# Nanobody recognition of a Gemmatimonadota DUF721 domain

The target is a DUF721 domain-containing protein from a Gemmatimonadota bacterium, and the binder is a nanobody. The site is mostly helical and chemically mixed: greasy side chains, including a tryptophan, sit among several acids, with a single arginine for positive charge. A binder has to cover the grease without stranding the acids or placing its own negative charge against them. Structures and binding outcomes on this page are all computed, not measured, and any of them may be mistaken.

Target sequence: MEEYGVLERVEQLGVLQEWPDIVGDSLSQVTKVRGIDNKTLLIEVRSSAWMMELNMLKNDVLDRVNERFEDIIFERIVFVLAETT

Starting nanobody: QVQLQESGGGLVQAGGSLTLSCAVSGLTSSTYPGGWFRQAPGKEREFVAAISGSGDGAYYTDSVKGRFTISRDNAKNTVFLQMNSLKPEDTAVYYCAAATGLIALSSFTESVVDYWGQGTQVTVSS

The two are predicted to dock like this:
């Protein structure tokens, strides 16, 4: 069986590199991928106003990531507010 | 190729109701945010309502809140606009719109729309 750490790191790089294409220019300017932990995608958000908007789009984001990366099926997205900005 | 086809427009008396439908074809496997705009004679096209690709979120312009409801049926790739308590001021050509990127629904403007329908006339008589 392949090492999970190697496969996970390759697929993590794919999500990071393709984030603007996955979510589009508007959302990519106010979000960035903070990390991936198991099947959870952790997303940093610029402001609390955007937190409300993004929570309305949570399932839409999840669907697009899962369509793009057939080998990774994310179950959850967590939005966190960026510190000091 | 992507096509948006509106239907359900027509003439209705003030206080009446209409349901607009927008059938969407040619889209890829991704769900897309959709919305409705309208244009009255001599005016610029204005935003009416937007709905998220999943259907979980909706946003409305102030003048239609409480009277209009946007919804979608993703099994049929169709977006709906239920219009109740219609006023003569609602008279306009109504356009279905879709965007390919994820957009905050409160920022669903003409500049982010990638596909437009041809429009359907709604006329509200007094």
């Amino acid at each position: 069986m392949e090492e999970y750490g190697v496969l996970e790191r390759v697929e993590q790089l794919g999500v990071l590199q393709e984030w603007p294409d996955i979510v589009g220019d508007s959302l990519s300017q106010v979000t960035k991928v903070r990390g991936i932990d198991n099947k959870t995608l952790l997303i940093e958000v610029r402001s609390s106003a955007w937190m409300m908007e993004l929570n309305m789009l949570k399932n839409d984001v999840l669907d697009r990531v899962n369509e793009r990366f057939e080998d990774i099926i994310f179950e959850r997205i967590v939005f966190v507010l960026a510190e000091t900005t | 190729q992507v096509q948006l086809q509106e239907s359900g427009g027509g003439l209705v008396q003030a206080g009446g109701s209409l349901t607009l439908s927008c059938a969407v074809s040619g889209l890829t496997s991704s769900t897309y945010p959709g919305g409705w705009f309208r244009q009255a004679p001599g005016k610029e096209r204005e935003f009416v309502a937007a709905i998220s690709g999943s259907g979980d979120g909706a946003y409305y312009t102030d003048s239609v809140k409480g009277r209009f409801t946007i919804s979608r049926d993703n099994a049929k790739n169709t977006v709906f606009l239920q219009m109740n308590s219609l006023k003569p001021e609602d008279t306009a050509v109504y356009y279905c719109a879709a965007a390919t990127g994820l957009i905050a629904l409160s920022s669903f403007t003409e500049s982010v729309v990638d596909y437009w329908g041809q429009g359907t006339q709604v006329t509200v008589s007094s």

Numbering runs sequentially along each chain, so nanobody positions do not follow an antibody scheme. In the starting model, CDR1 reaches the target's R64 and E67 through S30 and T31. In CDR2, G53 and S54 hydrogen-bond to D60, and D56 to N59. In CDR3, L102 lies against V23, D60, V61 and R64, while A104, L105 and S106 meet W50 and E53. This nanobody is the first working design.

## The centre of the site: L57 and E53

Per the model, S52->G appears to compromise binding. S52 is a CDR2 residue at the margin of the contact, only just reaching the target's M56, L57 and D60. The position of G52 in the variant is too uncertain to interpret. Glycine removes the side chain altogether, which may cost something here, but the contacts cannot confirm it. The working design keeps S52.

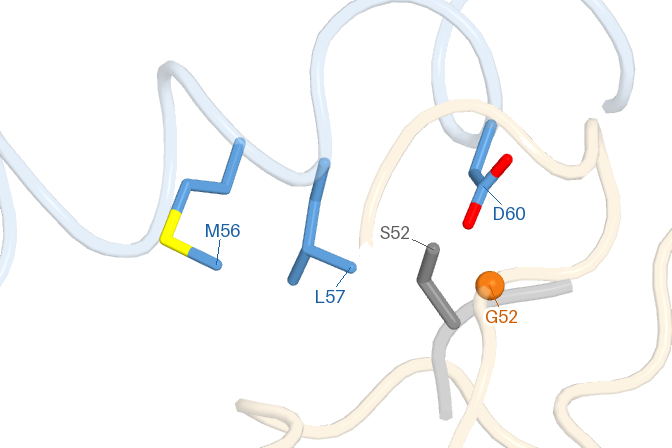
S52->G beside the target's M56, L57 and D60, with the old side chain in gray, the new one in orange and target residues in blue. These views use one predicted model apiece and draw its polar contacts as dashes; the text goes by what most predictions agree on, which may be fewer bonds.

Binding-wise, the L105->A variant is predicted to be unchanged. L105, in CDR3, offers a backbone hydrogen bond to the target's E53, and A105 has no lasting contact. Its neighbours shift too: A104 leaves W50 and E53, and S106 loses its hydrogen bond to E53. Elsewhere, S30 gains a backbone hydrogen bond to E67, and S54 packs against N59 and D60. These gains may offset the losses. L105 stays.

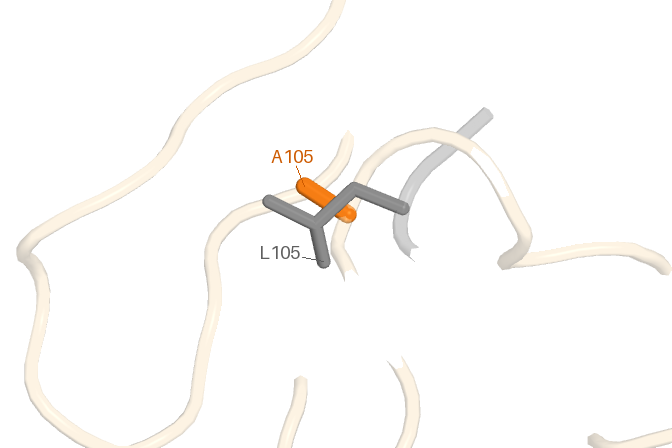
L105->A, with the old binder laid onto the new pose; no target residue is close enough to be drawn.

Outcome for the S52->T variant: a binder predicted to be tighter than the working design. Where S52 is marginal, T52 packs against the target's L57. Threonine adds a methyl group to serine's hydroxyl, and that bit of grease probably suits a leucine neighbour. The edit is carried forward, so the working design now has T52.

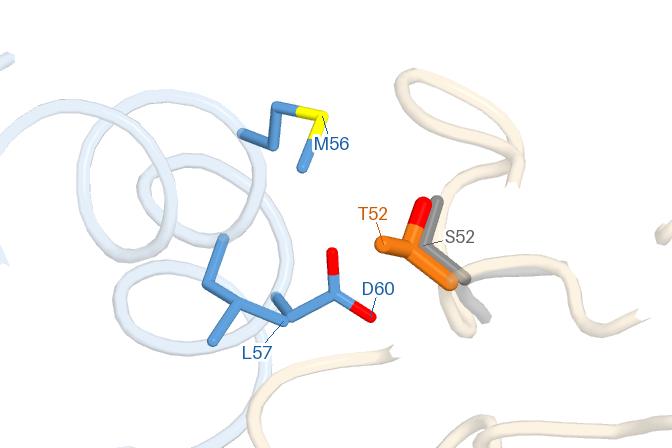
S52->T beside the target's M56, L57 and D60.

## The polar rim: N59, E67 and E53

Per the model, D56->M appears to be neutral for binding. D56, in CDR2, hydrogen-bonds to the target's N59. The binder's new methionine packs against the same N59 instead, and I103 in CDR3 picks up a contact with S26. Exchanging a polar contact for a packing one looks like an even trade. D56 remains in the working design.

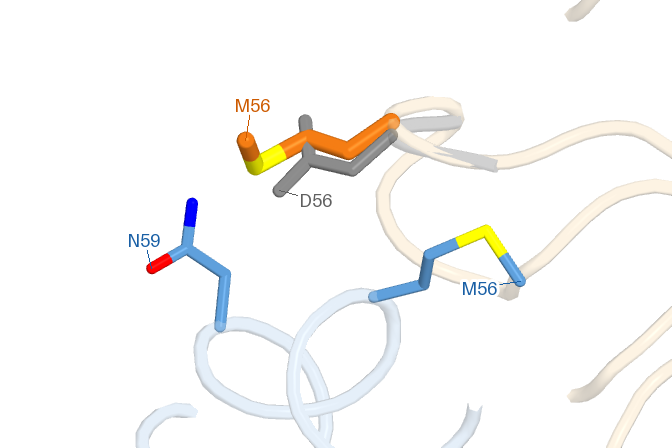
D56->M beside the target's M56 and N59.

Binding-wise, the S30->H variant is predicted to be on a par with the working design. In the current model, S30 of CDR1 has no lasting contact, although it hydrogen-bonds to E67 in the starting one. H30 packs against the target's R64 and E67 and hydrogen-bonds to E67, and I103 again meets S26. The contacts do not explain why this brings no predicted gain. S30 is kept.

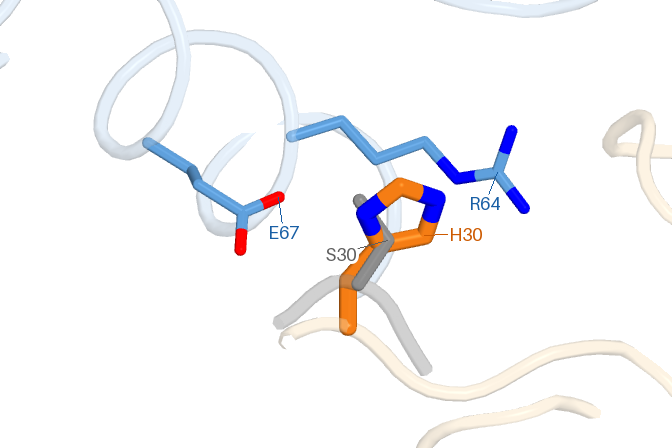
S30->H beside the target's R64 and E67.

Outcome for the S106->A variant: a binder predicted to match the working design. S106, in CDR3, hydrogen-bonds to the target's E53. Alanine cannot do this through its side chain, and A106 has no lasting contact. I103 gains S26 once more. The hydrogen bond to E53 is probably worth little on its own in this setting. The working design retains S106.

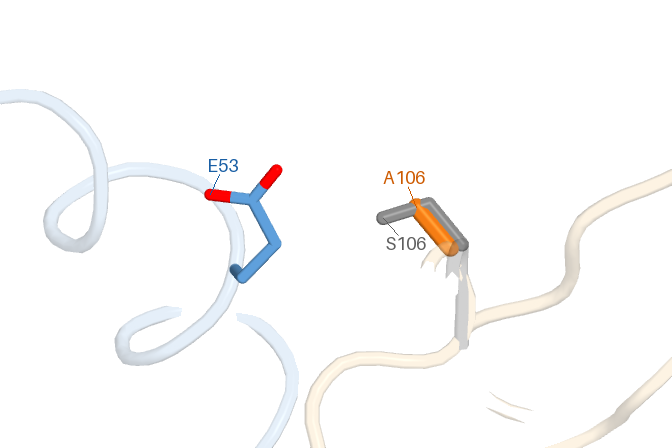
S106->A beside the target's E53.

## The M56 edge

Per the model, G57->L appears to weaken binding. G57 is a CDR2 residue that only grazes the target's M56. The binder's new leucine packs against that methionine, and I103 touches S26. Both changes look favourable on paper, so the contacts do not account for the predicted loss. G57 stays in place.

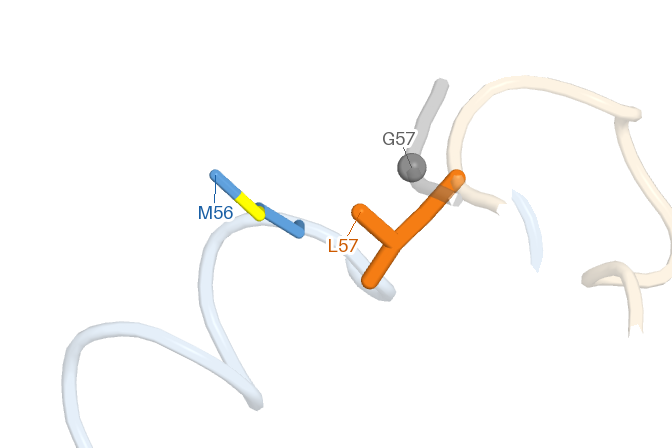
G57->L beside the target's M56.

Binding-wise, the G57->K variant is predicted to be unchanged. K57 also packs against the target's M56, and T31 in CDR1 gains packing on D60 and R64. In return, T52 loses its contact with the target's L57. The gains and the loss may roughly cancel. The working design goes on with G57.

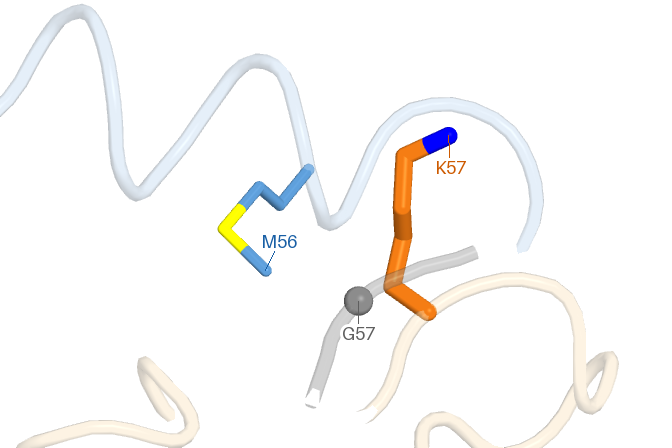
G57->K beside the target's M56.

## The V23 to D25 end and the loops around it

Outcome for the variant combining G34->A, A99->L and G101->E: a binder predicted to be tighter than the working design. G34 in CDR1 and A99 in CDR3 have no lasting target contact, before or after the edits. G101, also in CDR3, lies at the margin of V23, G24 and R64. E101 packs against G24, and its side chain hydrogen-bonds to the backbone of D25, despite the like charge of D25 nearby. L102 gives up its packing and backbone hydrogen bond with V23. E101 makes the only visible new contacts, but three edits arrive together, so none can take the credit. All three are carried forward.

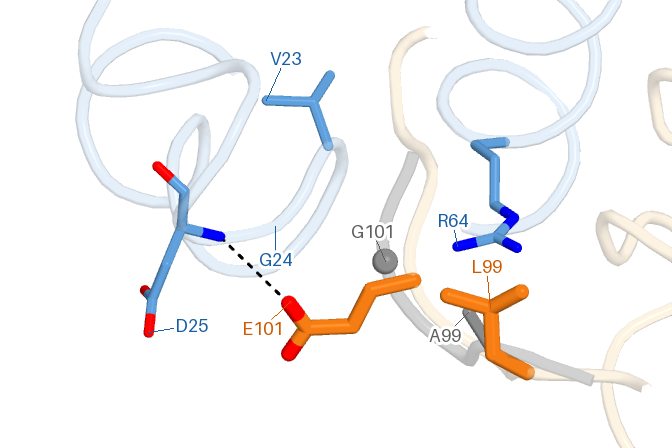
G101->E and A99->L beside the target's V23, G24, D25 and R64.

Per the model, the combination of G53->N, G57->V and I103->Y appears to compromise binding severely. In the working design, G53 makes a backbone hydrogen bond to the target's D60, G57 grazes M56, and I103 sits at the edge of S26, L27 and L57. None of the three replacements has a position that can be trusted. Each is bulkier than the residue it replaces, so crowding is possible, but the edits cannot be told apart. None is kept.

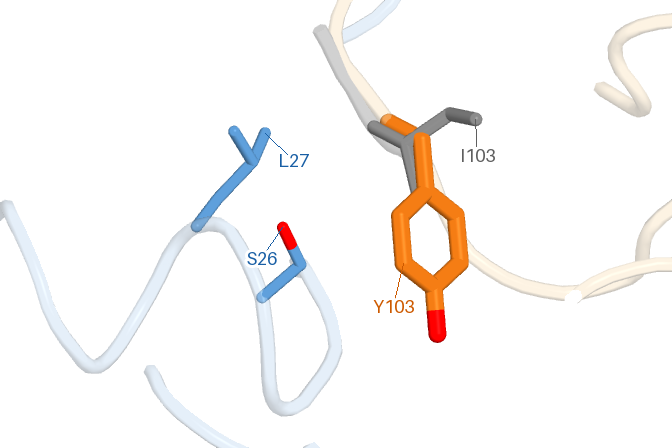
I103->Y beside the target's S26 and L27.

Binding-wise, the variant with S29->G, S30->N and E101->G is predicted to be impaired. In the working design, S29 hydrogen-bonds to the target's R64 and S30 to E67. G29 and N30 manage only marginal contact. G101 loses the contacts of E101 with G24 and D25, although L102 recovers its packing and backbone hydrogen bond with V23. T31 also loses D63 and R64. The loss of several polar contacts may explain the result, without showing which edit matters most. The working design keeps S29, S30 and E101.

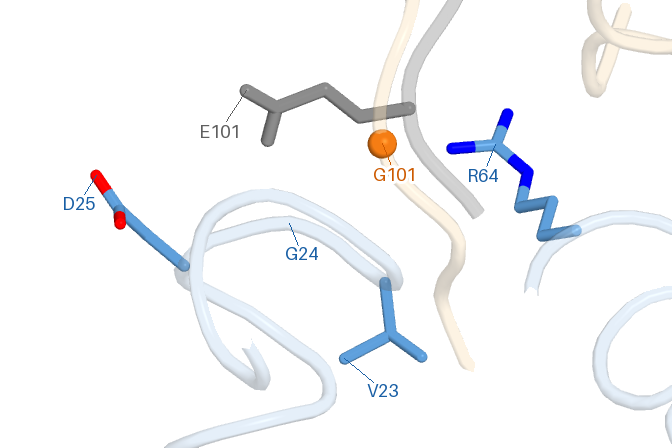
E101->G beside the target's V23, G24, D25 and R64.

Outcome for the S107->G variant: a binder predicted to be on a par with the working design. S107 lies in CDR3 but has no lasting contact with the target, and neither does G107. A neutral result fits a residue that takes no visible part in the interface. S107 is left as it is.

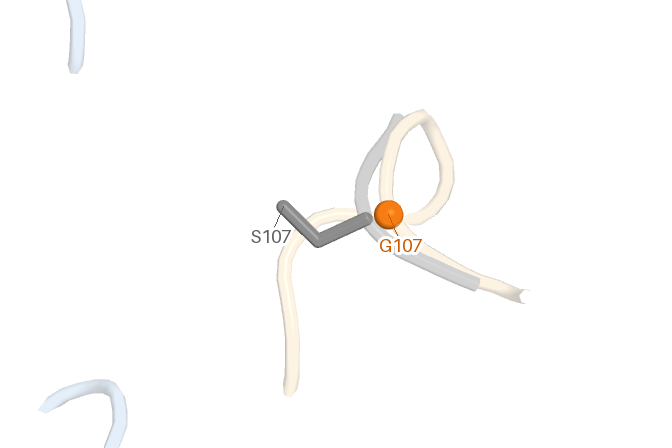
S107->G, with no target residue close enough to be drawn.

Per the model, the combination of S29->F, E101->L and L102->M appears to damage binding heavily. It replaces S29, which hydrogen-bonds to R64; E101, which contacts G24 and D25; and L102, which packs against the target's L27, D60, V61 and R64. None of the new side chains can be placed reliably. Phenylalanine and leucine cannot make the side-chain hydrogen bonds of the residues they replace, which may contribute, but the blame cannot be divided. The working design is unchanged.

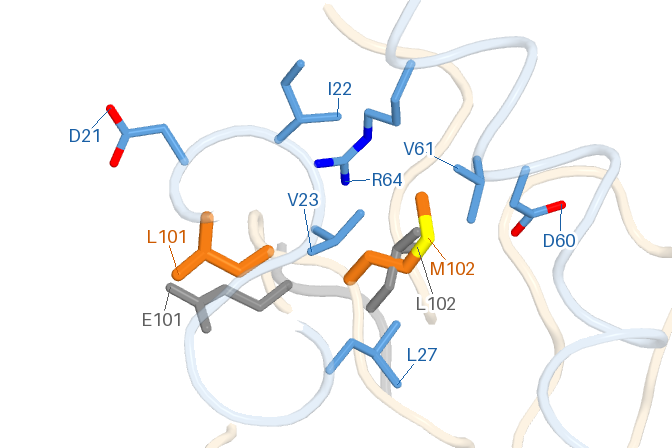
L102->M and E101->L beside the target's D21, I22, V23, L27, D60, V61 and R64.

## From the W50 patch back to R64

Binding-wise, the A104->G variant is predicted to be unchanged. A104, in CDR3, packs against the target's W50 and E53. G104 keeps only marginal contact with them and with L27 and L57. Alanine's side chain is a single methyl group, so there is probably little to lose. A104 is retained.

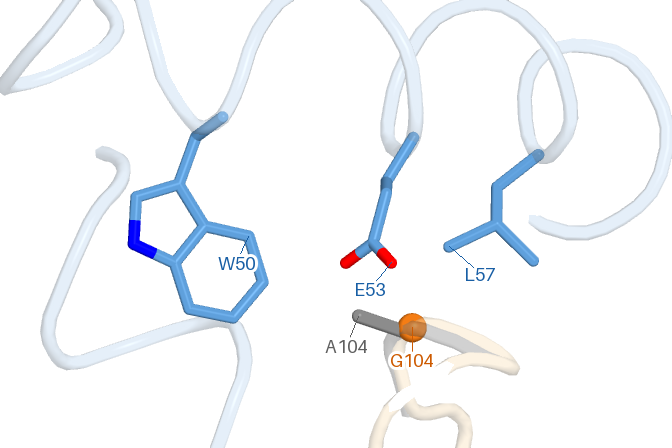
A104->G beside the target's W50, E53 and L57.

Outcome for the G57->K variant, now tried alongside A34, L99 and E101: a binder predicted to be looser than the working design. This time K57 only grazes the target's M56. T52 loses L57, and T31 gives up its hydrogen bond to R64 while packing against D60. E101 hydrogen-bonds to S26 rather than to the backbone of D25, and the binder's D56 comes near D60, which has the same charge. That repulsion and the lost contacts may outweigh the gains. G57 stays.

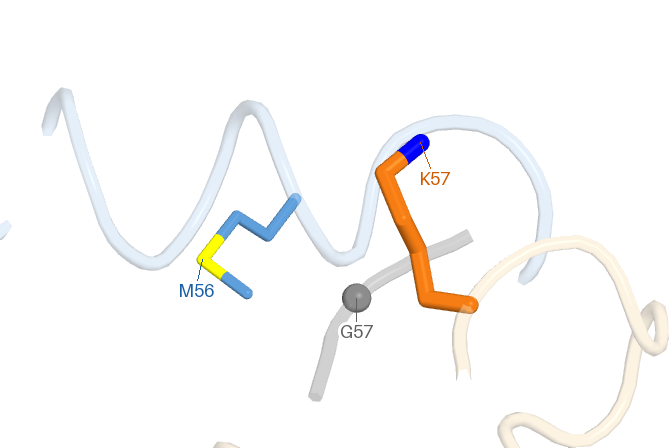
G57->K beside the target's M56.

Per the model, L102->W appears to compromise binding severely. L102, in CDR3, packs against the target's L27, D60, V61 and R64. W102 cannot be placed with any confidence. Tryptophan is greasy too, but much larger than leucine, so it may simply not fit. The working design holds on to L102.

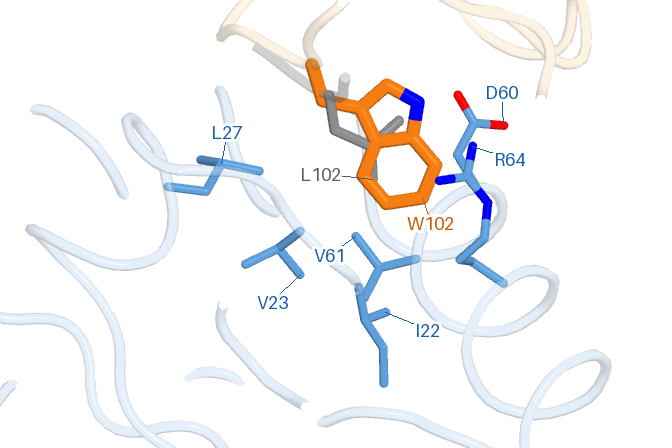
L102->W beside the target's I22, V23, L27, D60, V61 and R64.

Binding-wise, the A104->F variant is predicted to be improved. A104 touches only W50 and E53. F104 packs against both and also against the target's L27, V30, L54 and L57, while S106 gains a backbone hydrogen bond to E53. A large aromatic side chain probably suits this greasy patch far better than a lone methyl group. The edit is carried forward, and F104 joins the working design.

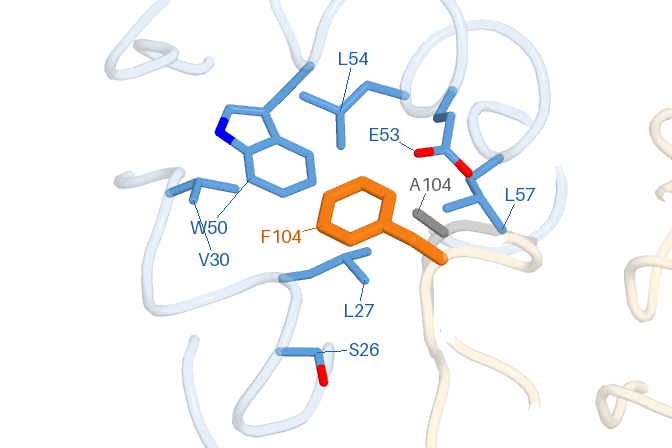
A104->F beside the target's S26, L27, V30, W50, E53, L54 and L57.

Outcome for the T31->S variant: a binder predicted to match the working design. T31, in CDR1, packs against the target's D63 and makes a backbone hydrogen bond to R64. S31 keeps the backbone bond and exchanges the packing for a hydrogen bond to D60. Serine lacks threonine's methyl group but keeps the hydroxyl, and the trade looks even. T31 remains.

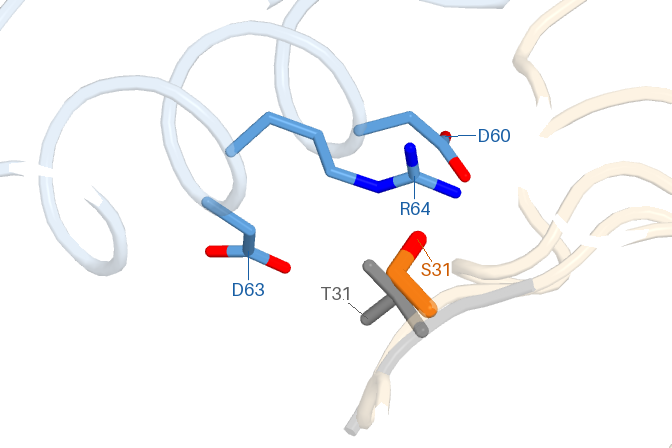
T31->S beside the target's D60, D63 and R64.

## The finished interface

The best design overall is the one reached with A104->F. It differs from the start by G34->A, S52->T, A99->L, G101->E and A104->F, and is predicted to bind far better than the starting nanobody. The model of its interface is only moderately certain.

Final design: QVQLQESGGGLVQAGGSLTLSCAVSGLTSSTYPAGWFRQAPGKEREFVAAITGSGDGAYYTDSVKGRFTISRDNAKNTVFLQMNSLKPEDTAVYYCAALTELIFLSSFTESVVDYWGQGTQVTVSS

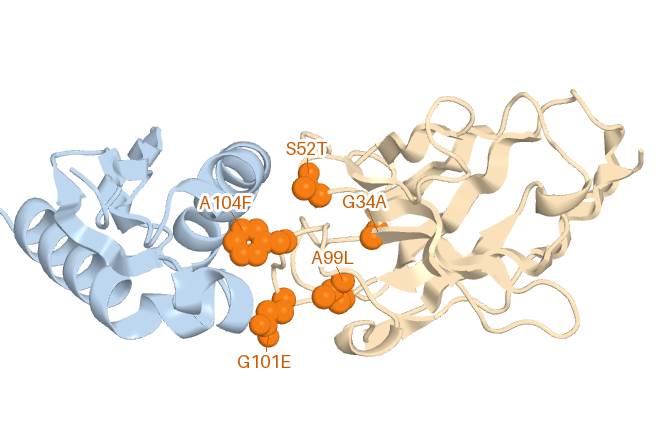
The whole final complex, with the target in pale blue, the binder in pale orange and the side chains that differ from the start as orange spheres.

## What this target wants from a binder

The predictions favor a large aromatic side chain at position 104, over the greasy patch formed by the target's L27, V30, W50, L54 and L57. Phenylalanine is predicted to help there, while alanine and glycine come out level with each other.

Position 102 favors leucine, set among V23, L27, D60, V61 and R64. Tryptophan alone is predicted to be very harmful. Methionine is tried only alongside other edits, so its own effect is unknown.

Position 52 favors threonine, small but with a methyl group for the target's L57; serine is predicted to be weaker and glycine weaker still.

Position 57 favors glycine. Leucine is predicted to hurt, lysine is neutral in one background and harmful in a later one, and valine appears only in a failing combination. Contact with the target's M56 is therefore a poor guide here, and lysine's positive charge earns no predicted gain despite the acids in the site.

Position 101 seems to favor glutamate, which can hydrogen-bond to the backbone of D25. Support comes only from grouped edits: it arrives with two others in an improved variant, and the variants that remove it change other residues too.

The polar rim is more tolerant. Single edits at 30, 31, 56 and 106 are predicted to be neutral, so no one of the contacts they alter looks decisive. S29, which reaches R64 and E67 in the final model, is changed only in groups, so it is safer kept. G53 and S54 both contact D60, but G53 is changed only in a group and S54 never, so their worth is untested.

What to avoid, on these predictions, is bulk at 57, an oversized ring at 102, and several simultaneous changes to residues already in contact. Extra negative charge near D25 or D60 also calls for care, unless, as E101 seems to, it finds a hydrogen bond in return.